Designing a nanobody against a DinB-like protein

The surface this binder covers is mostly helical, with some loop and strand, and mixes hydrophobic side chains with charged ones. It belongs to a DinB-like domain-containing protein from a Vulcanimicrobiota bacterium. All structures here are models, and every effect on binding is a computed estimate that no experiment has checked.

The target sequence is: MSAARARARRYGLRVVFADLGDWAACELLAEYDARNREIRVNRRVAGSLRGTELRRFVDLAVAHELYHHREAIGEVRRLEKRSEREAAADAFALTVVALQ

The starting nanobody, a single antibody domain with the binding loops CDR1, CDR2 and CDR3, is: QVQLQESGGGLVQAGGSLRLSCAASGRTDILNAIGWFRQAPGKEREFVAAVYLYFDVTYYADSVKGRFTISRDNAKNTVFLQMNSLKPEDTAVYYCAGSRRLSGIGKRSRYDYWGKGTQVTVSS

Backbone model:
Amino acid sequence: MSAARARARRYGLRVVFADLGDWAACELLAEYDARNREIRVNRRVAGSLRGTELRRFVDLAVAHELYHHREAIGEVRRLEKRSEREAAADAFALTVVALQ
Amino acid sequence: QVQLQESGGGLVQAGGSLRLSCAASGRTDILNAIGWFRQAPGKEREFVAAVYLYFDVTYYADSVKGRFTISRDNAKNTVFLQMNSLKPEDTAVYYCAGSRRLSGIGKRSRYDYWGKGTQVTVSS
Repeated sequence: MSAARARARRYGLRVVFADLGDWAACELLAEYDARNREIRVNRRVAGSLRGTELRRFVDLAVAHELYHHREAIGEVRRLEKRSEREAAADAFALTVVALQ
Repeated sequence: QVQLQESGGGLVQAGGSLRLSCAASGRTDILNAIGWFRQAPGKEREFVAAVYLYFDVTYYADSVKGRFTISRDNAKNTVFLQMNSLKPEDTAVYYCAGSRRLSGIGKRSRYDYWGKGTQVTVSS
């Protein structure tokens, strides 16, 4: 189990692979669903990868969405601008990958 | 501090090929993607191609699809732009850029680190 998936499991989140549609301009790599306690990774992107690169993609994508769960439960401060929240999520994702 | 240095520019006849290189150094561990942009005289800087550094997913502007290929070495310190079937309208200064973002890597606003550029001139 990847490091990011293990972290998500500890928060009670399921990580699933789903077809999230065509991801033009690389906008939709994954999504977080608070109601269903679920992180959905875009299967179209994952399907183009294997081995270590697949693992890295999944870890980065899951950790990014996990950051949004941490915002939702008050574990981290929710920044005012969406662009700042997305940058913080990406920075967090890199820390998760670097620890492996 | 991330430093980006382009190389491989020059003069080439229409129909020819060039390969650009982008060497990244410094705090490269904070980057998720490297992209190529270009700027012709009197025009805005425009997106050409990008690649993620941790997984091999690429994105191309429509105007270069099928002619240009972006790739990276295994160390992820160098990114290449192979430009085939060059046209006079490809003449521009080509810039390498680095992004800390996972999404939107086709958008100029997602890139915080820029090289100085390399001139590509395609003669008819």

Residues are numbered sequentially along each chain, not by an antibody scheme. Every mutation is in the binder, and each candidate is made from and compared with the working design, the best one so far.

1. What happens when CDR3 takes Leu102Gln and Ile105Pro together? The result is a large predicted loss, and both are dropped. Binder Leu102 normally packs against target Leu60, His64 and Asp90, with its backbone hydrogen-bonded to Asp90, while Ile105 rests on target Cys26. The candidate has no reliable modeled pose, so its contacts are unknown. A polar amide may suit the leucine's site poorly, and proline may distort the loop.

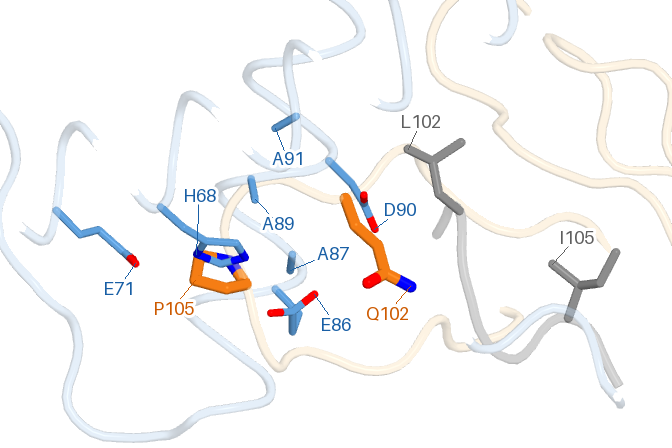
Leu102Gln and Ile105Pro are laid onto the earlier design's pose near target Glu86, Ala87 and Asp90, with old side chains gray, new ones orange and target residues blue. Dashes in these pictures mark polar contacts in a single prediction; the text goes by what most predictions agree on, which may be fewer bonds.

2. How does Leu102Gln fare alongside Thr58Leu in CDR2? Predicted affinity is again far lower, and neither is kept. Binder Thr58 only grazes target Trp23, whereas Leu102 is well embedded in the interface. Once more the model finds no dependable pose. Suspicion falls on the glutamine common to both candidates, though it is never tested alone.

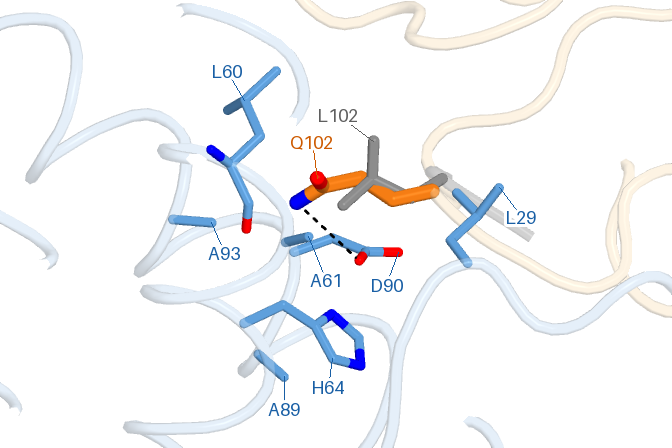
Leu102Gln is shown with target Leu29, Leu60, His64 and Asp90.

3. What does Tyr54Arg do in CDR2? It is predicted to destabilize the complex and is set aside. The tyrosine lies against target Arg56, Leu60, Leu94 and Val97, but arginine retains only the leucines. Binder Asp56 also loses its backbone hydrogen bond to target Glu53. A flexible, positive side chain is probably a poor substitute for a ring on a largely hydrophobic patch bordered by another arginine.

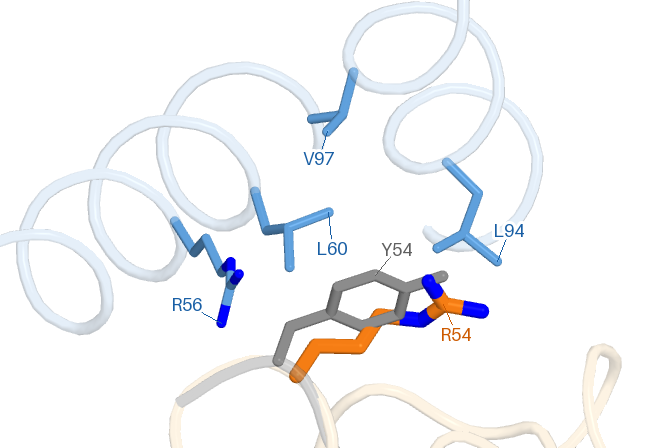
Tyr54Arg is shown with target Arg56, Leu60, Leu94 and Val97.

4. What comes of Asn32Trp in CDR1? This candidate is inferior by the score, so asparagine stays. Tryptophan extends the original packing on target Leu94 to Leu60 and Asp90. Its neighbors gain some contacts, but binder Phe55 loses its packing on target Leu49 and Glu53, and binder Arg101 leaves target Glu86. The bulky indole may win its place at the expense of the surrounding fit.

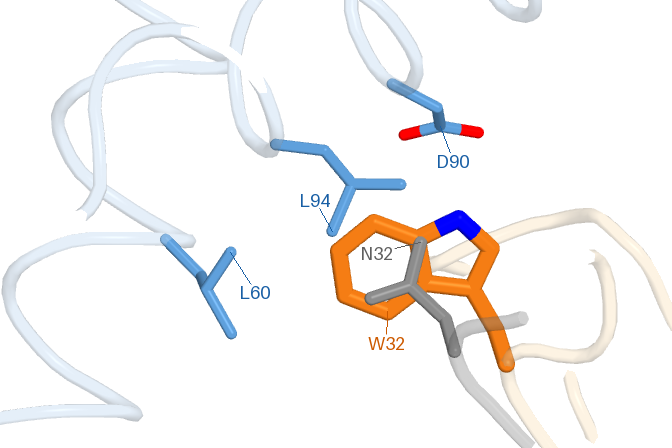
Asn32Trp is shown with target Leu60, Asp90 and Leu94.

5. Does Asp56Gly in CDR2 make a difference? It is predicted to be harmless but no help, and is not adopted. The aspartate makes a backbone hydrogen bond to target Glu53 while holding a negative charge close to that acid. Glycine removes the charge but hardly reaches Glu53, and CDR3 loses packing on target His64 and Cys26. Relief from repulsion may be canceled by the lost contacts.

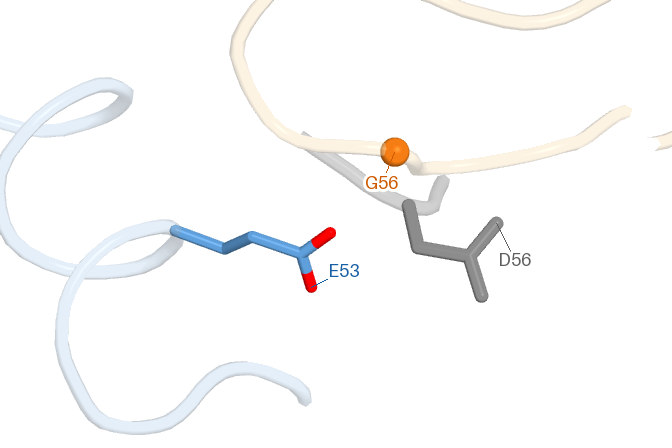
Asp56Gly is shown with target Glu53.

6. And what about Asp56His at the same position? It is predicted to stabilize the complex and enters the working design. Histidine sheds the negative charge and keeps the backbone hydrogen bond to target Glu53, a combination that plausibly explains its advantage over both aspartate and glycine. Elsewhere, binder Leu102 trades target His64 for Leu29, and binder Tyr59 leaves target Ala25.

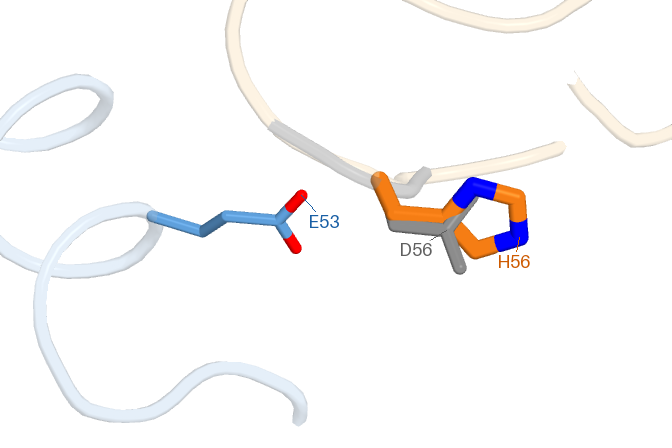
Asp56His is shown with target Glu53.

7. What follows from Val57Lys in CDR2 with Asp112Ala in CDR3? Predicted affinity is about the same, and the working design stands. Lysine preserves the valine's packing on target Leu49 and adds a hydrogen bond to target Ser48. Binder position 112 makes no lasting contact in either form. Nearby gains and losses, such as binder Tyr54 bonding to target Arg56 but leaving Leu94, appear to balance.

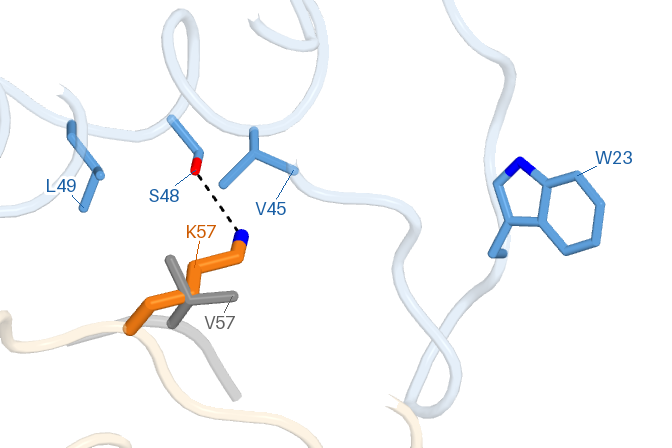
Val57Lys is shown with target Trp23, Val45, Ser48 and Leu49.

8. How does Val57Lys do by itself? It is predicted to be neutral and is not retained. This time lysine only brushes target Val45, Ser48 and Leu49, so the hydrogen bond seen before looks unreliable. Binder Phe47 and Tyr59 pick up packing on target Ala25, while CDR3 loses its bonds to target Cys26 and Glu27.

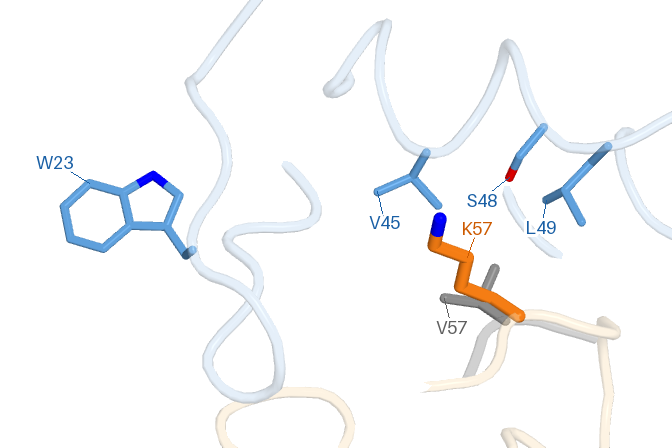
Val57Lys, here without a partner mutation, is shown with target Trp23, Val45, Ser48 and Leu49.

9. Where do Asp29Leu in CDR1 and Tyr52Ile in CDR2 lead? They bring a large predicted loss and are discarded. Binder Asp29 lightly touches target Leu94, and binder Tyr52 skims target Cys26 and Leu29; neither replacement holds a contact. Binder Tyr54, Tyr59 and Leu102 each lose some packing too. The Tyr52 ring may brace its neighbors, but the paired mutations cannot be judged separately.

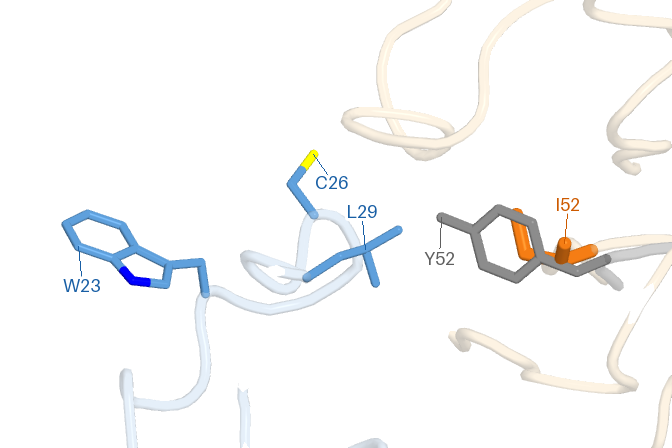
Tyr52Ile is shown with target Trp23, Cys26 and Leu29.

10. What is the effect of Asp29Asn combined with Tyr54Glu? The pair is predicted to be very harmful, and neither goes forward. Binder position 29 stays marginal. Glutamate at 54 forms a salt bridge with target Arg56 and still packs on Leu60, but gives up Leu94 and Val97. The new charge pair probably cannot repay the loss of the ring's hydrophobic cover.

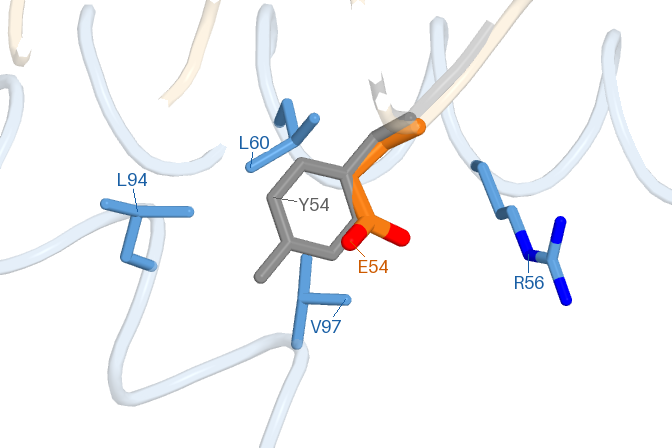
Tyr54Glu is shown with target Arg56, Leu60, Leu94 and Val97.

11. How do Asp29Ser and the CDR3 mutation Ser103Asp perform? Predicted affinity is lower, so both are left behind. Serine at binder position 29 is as peripheral as the aspartate. Binder Ser103 only skirts target Cys26 and Glu27, but its replacement brings a negative charge near target Glu86 and Asp90. Repulsion may unsettle the loop, since binder Gly104 loses its backbone bond to target Cys26 and binder Lys107 its salt bridge to target Glu27.

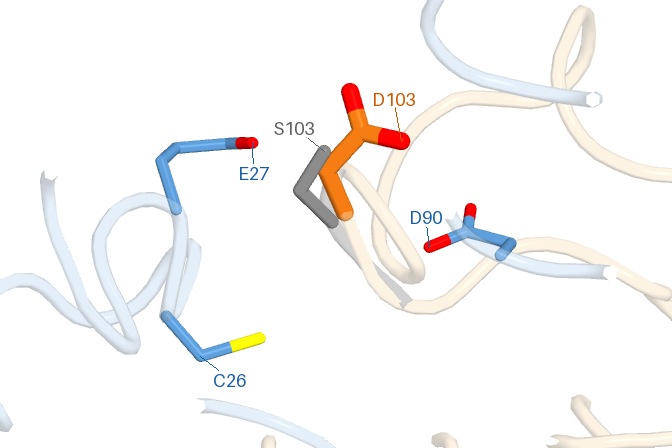
Ser103Asp is shown with target Cys26, Glu27 and Asp90.

12. What if Tyr54Arg is paired with Arg100His in CDR3? The candidate is far inferior by the score and is rejected. Arginine at 54 again keeps only target Leu60 and Leu94, while binder position 100 has just a glancing contact with target Asp90 either way. The salt bridge from binder framework residue Arg72 to target Glu53 also disappears. Tyr54Arg was unfavorable alone in an earlier background, so it likely contributes, but the histidine's share is unclear.

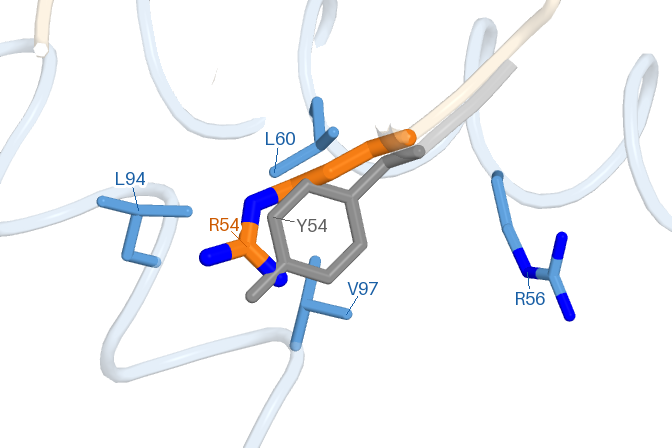
Tyr54Arg is shown in this candidate with target Arg56, Leu60, Leu94 and Val97.

13. What do Asn32Phe and Ser103Arg do together? They give a predicted gain, and both join His56 in the working design. Phenylalanine spreads from target Leu94 to Leu60 and Asp90, as tryptophan did, but its smaller ring leaves the packing of binder Phe55 intact. Arginine replaces serine's faint contacts with salt bridges to target Glu65 and Glu86, packing on His64 and a hydrogen bond to the backbone of Ala30. Binder Arg110 also pairs with target Glu27. Both mutations look chemically well matched, but neither can be credited alone.

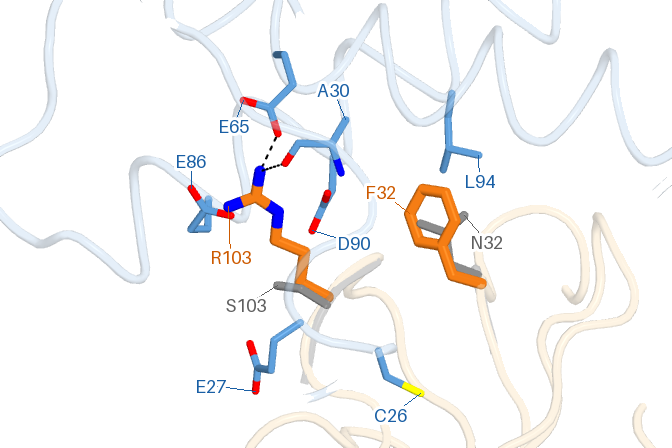
Ser103Arg and Asn32Phe are shown with target Ala30, Glu65, Glu86, Asp90 and Leu94.

14. Do Arg100Thr and Ser109Glu in CDR3 matter? They are predicted to be harmless without offering a gain, and are not carried forward. Binder position 100 remains at the fringe of target Asp90, and 109 has no persistent contact before or after. New backbone hydrogen bonds from binder Gly104 and Ile105 to target Ala25 bring no evident benefit.

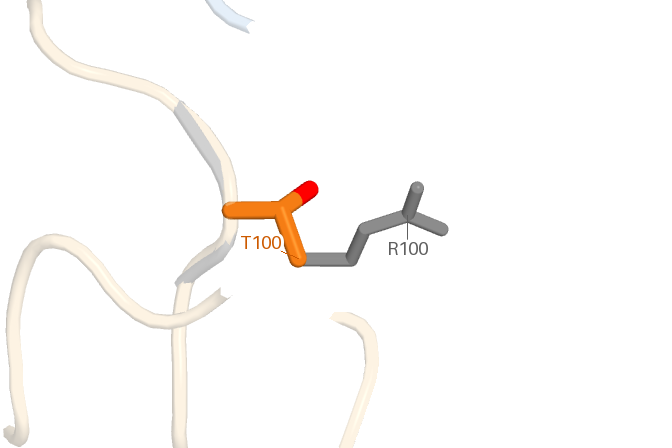
Arg100Thr is shown, with no target residue close enough to be drawn.

15. What does Tyr54His change? Predicted affinity holds about level, and tyrosine stays. The tyrosine packs on target Arg56, Leu60 and Leu94, whereas histidine keeps only Leu60, so the contacts alone do not explain the tolerance. A flat, mostly uncharged ring may suit this site better than arginine or glutamate. Binder Phe32, now covering the same leucines, may also make the position more forgiving.

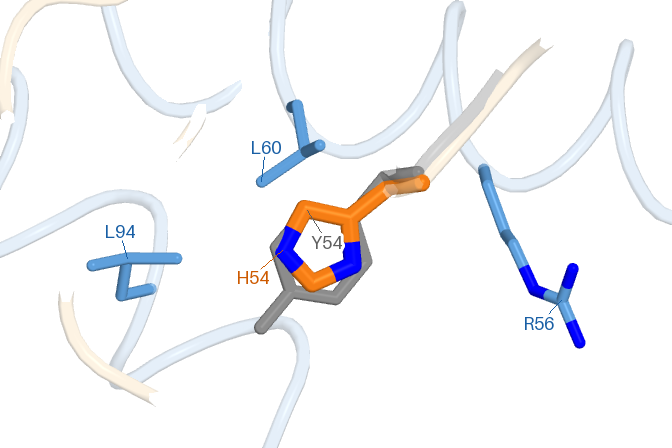
Tyr54His is shown with target Arg56, Leu60 and Leu94.

16. What happens on reversing a CDR3 charge with Lys107Asp? There is no appreciable predicted gain or loss, and lysine remains. Binder Lys107 began with a salt bridge to target Glu27, but in the working design it scarcely reaches that residue, which pairs with binder Arg110. The aspartate makes no steady contact, so there is probably little to lose here.

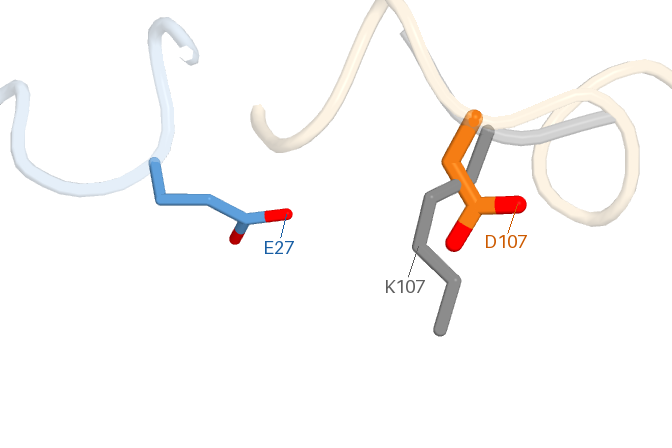
Lys107Asp is shown with target Glu27.

17. How do Asp29Glu and Val57Ile compare with the working design? They are about equal to it by the score and are not adopted. The longer acid at binder position 29 still only grazes target Leu94. Isoleucine keeps the valine's packing on target Leu49 and reaches Val45 as well. Like lysine, it changes little, suggesting a tolerant edge of the interface.

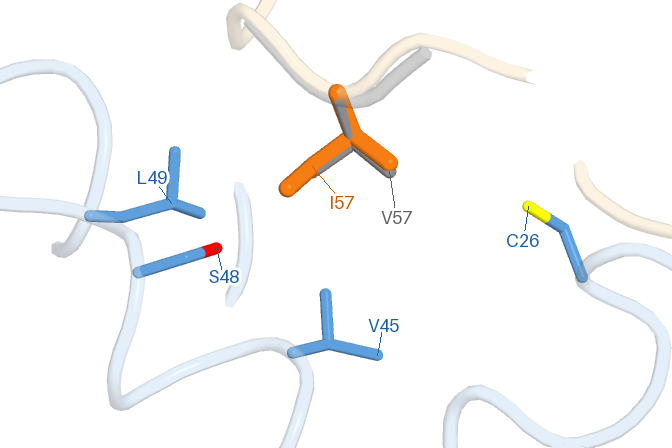
Val57Ile is shown with target Cys26, Val45, Ser48 and Leu49.

The best design overall comes from candidate 13 and carries Asn32Phe, Asp56His and Ser103Arg. Its predicted affinity is far higher than that of the starting nanobody, and its interface is modeled with confidence.

Its sequence is: QVQLQESGGGLVQAGGSLRLSCAASGRTDILFAIGWFRQAPGKEREFVAAVYLYFHVTYYADSVKGRFTISRDNAKNTVFLQMNSLKPEDTAVYYCAGSRRLRGIGKRSRYDYWGKGTQVTVSS

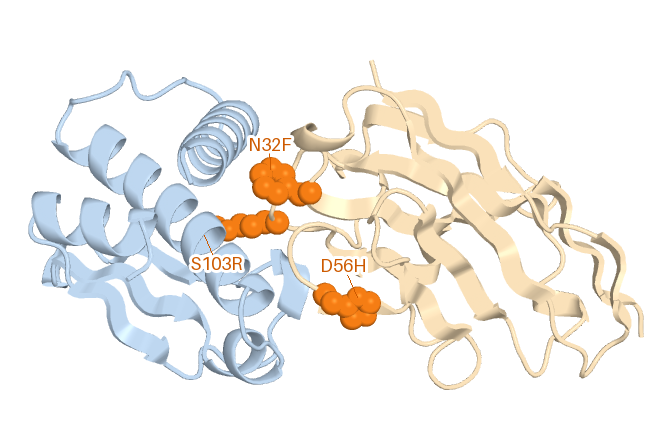
The whole final complex is shown with the target pale blue, the binder pale orange and the side chains that differ from the start as orange spheres.

For this target, the predictions favor hydrophobic cover over Leu60 and its neighbors Leu49, Phe57 and Leu94. The binder supplies it with Phe32, a ring at 54, Phe55 and Leu102, whose backbone also bonds to target Asp90. Binder Gly104 and Ile105 hold the loop against target Cys26. Around this core, the target's acids are best met by positive or neutral partners: binder Arg103 for Glu65 and Glu86, Arg110 for Glu27, and Arg72 and His56 for Glu53. Binder positions 57, 107, 109 and 112 appear tolerant.

The predictions argue against tryptophan at binder position 32, arginine at 54 and the original aspartate at 56. On the weaker evidence of paired mutations, they also disfavor glutamate at 54, isoleucine at 52, glutamine at 102 and aspartate at 103. Added contacts look most promising when the packing around them survives.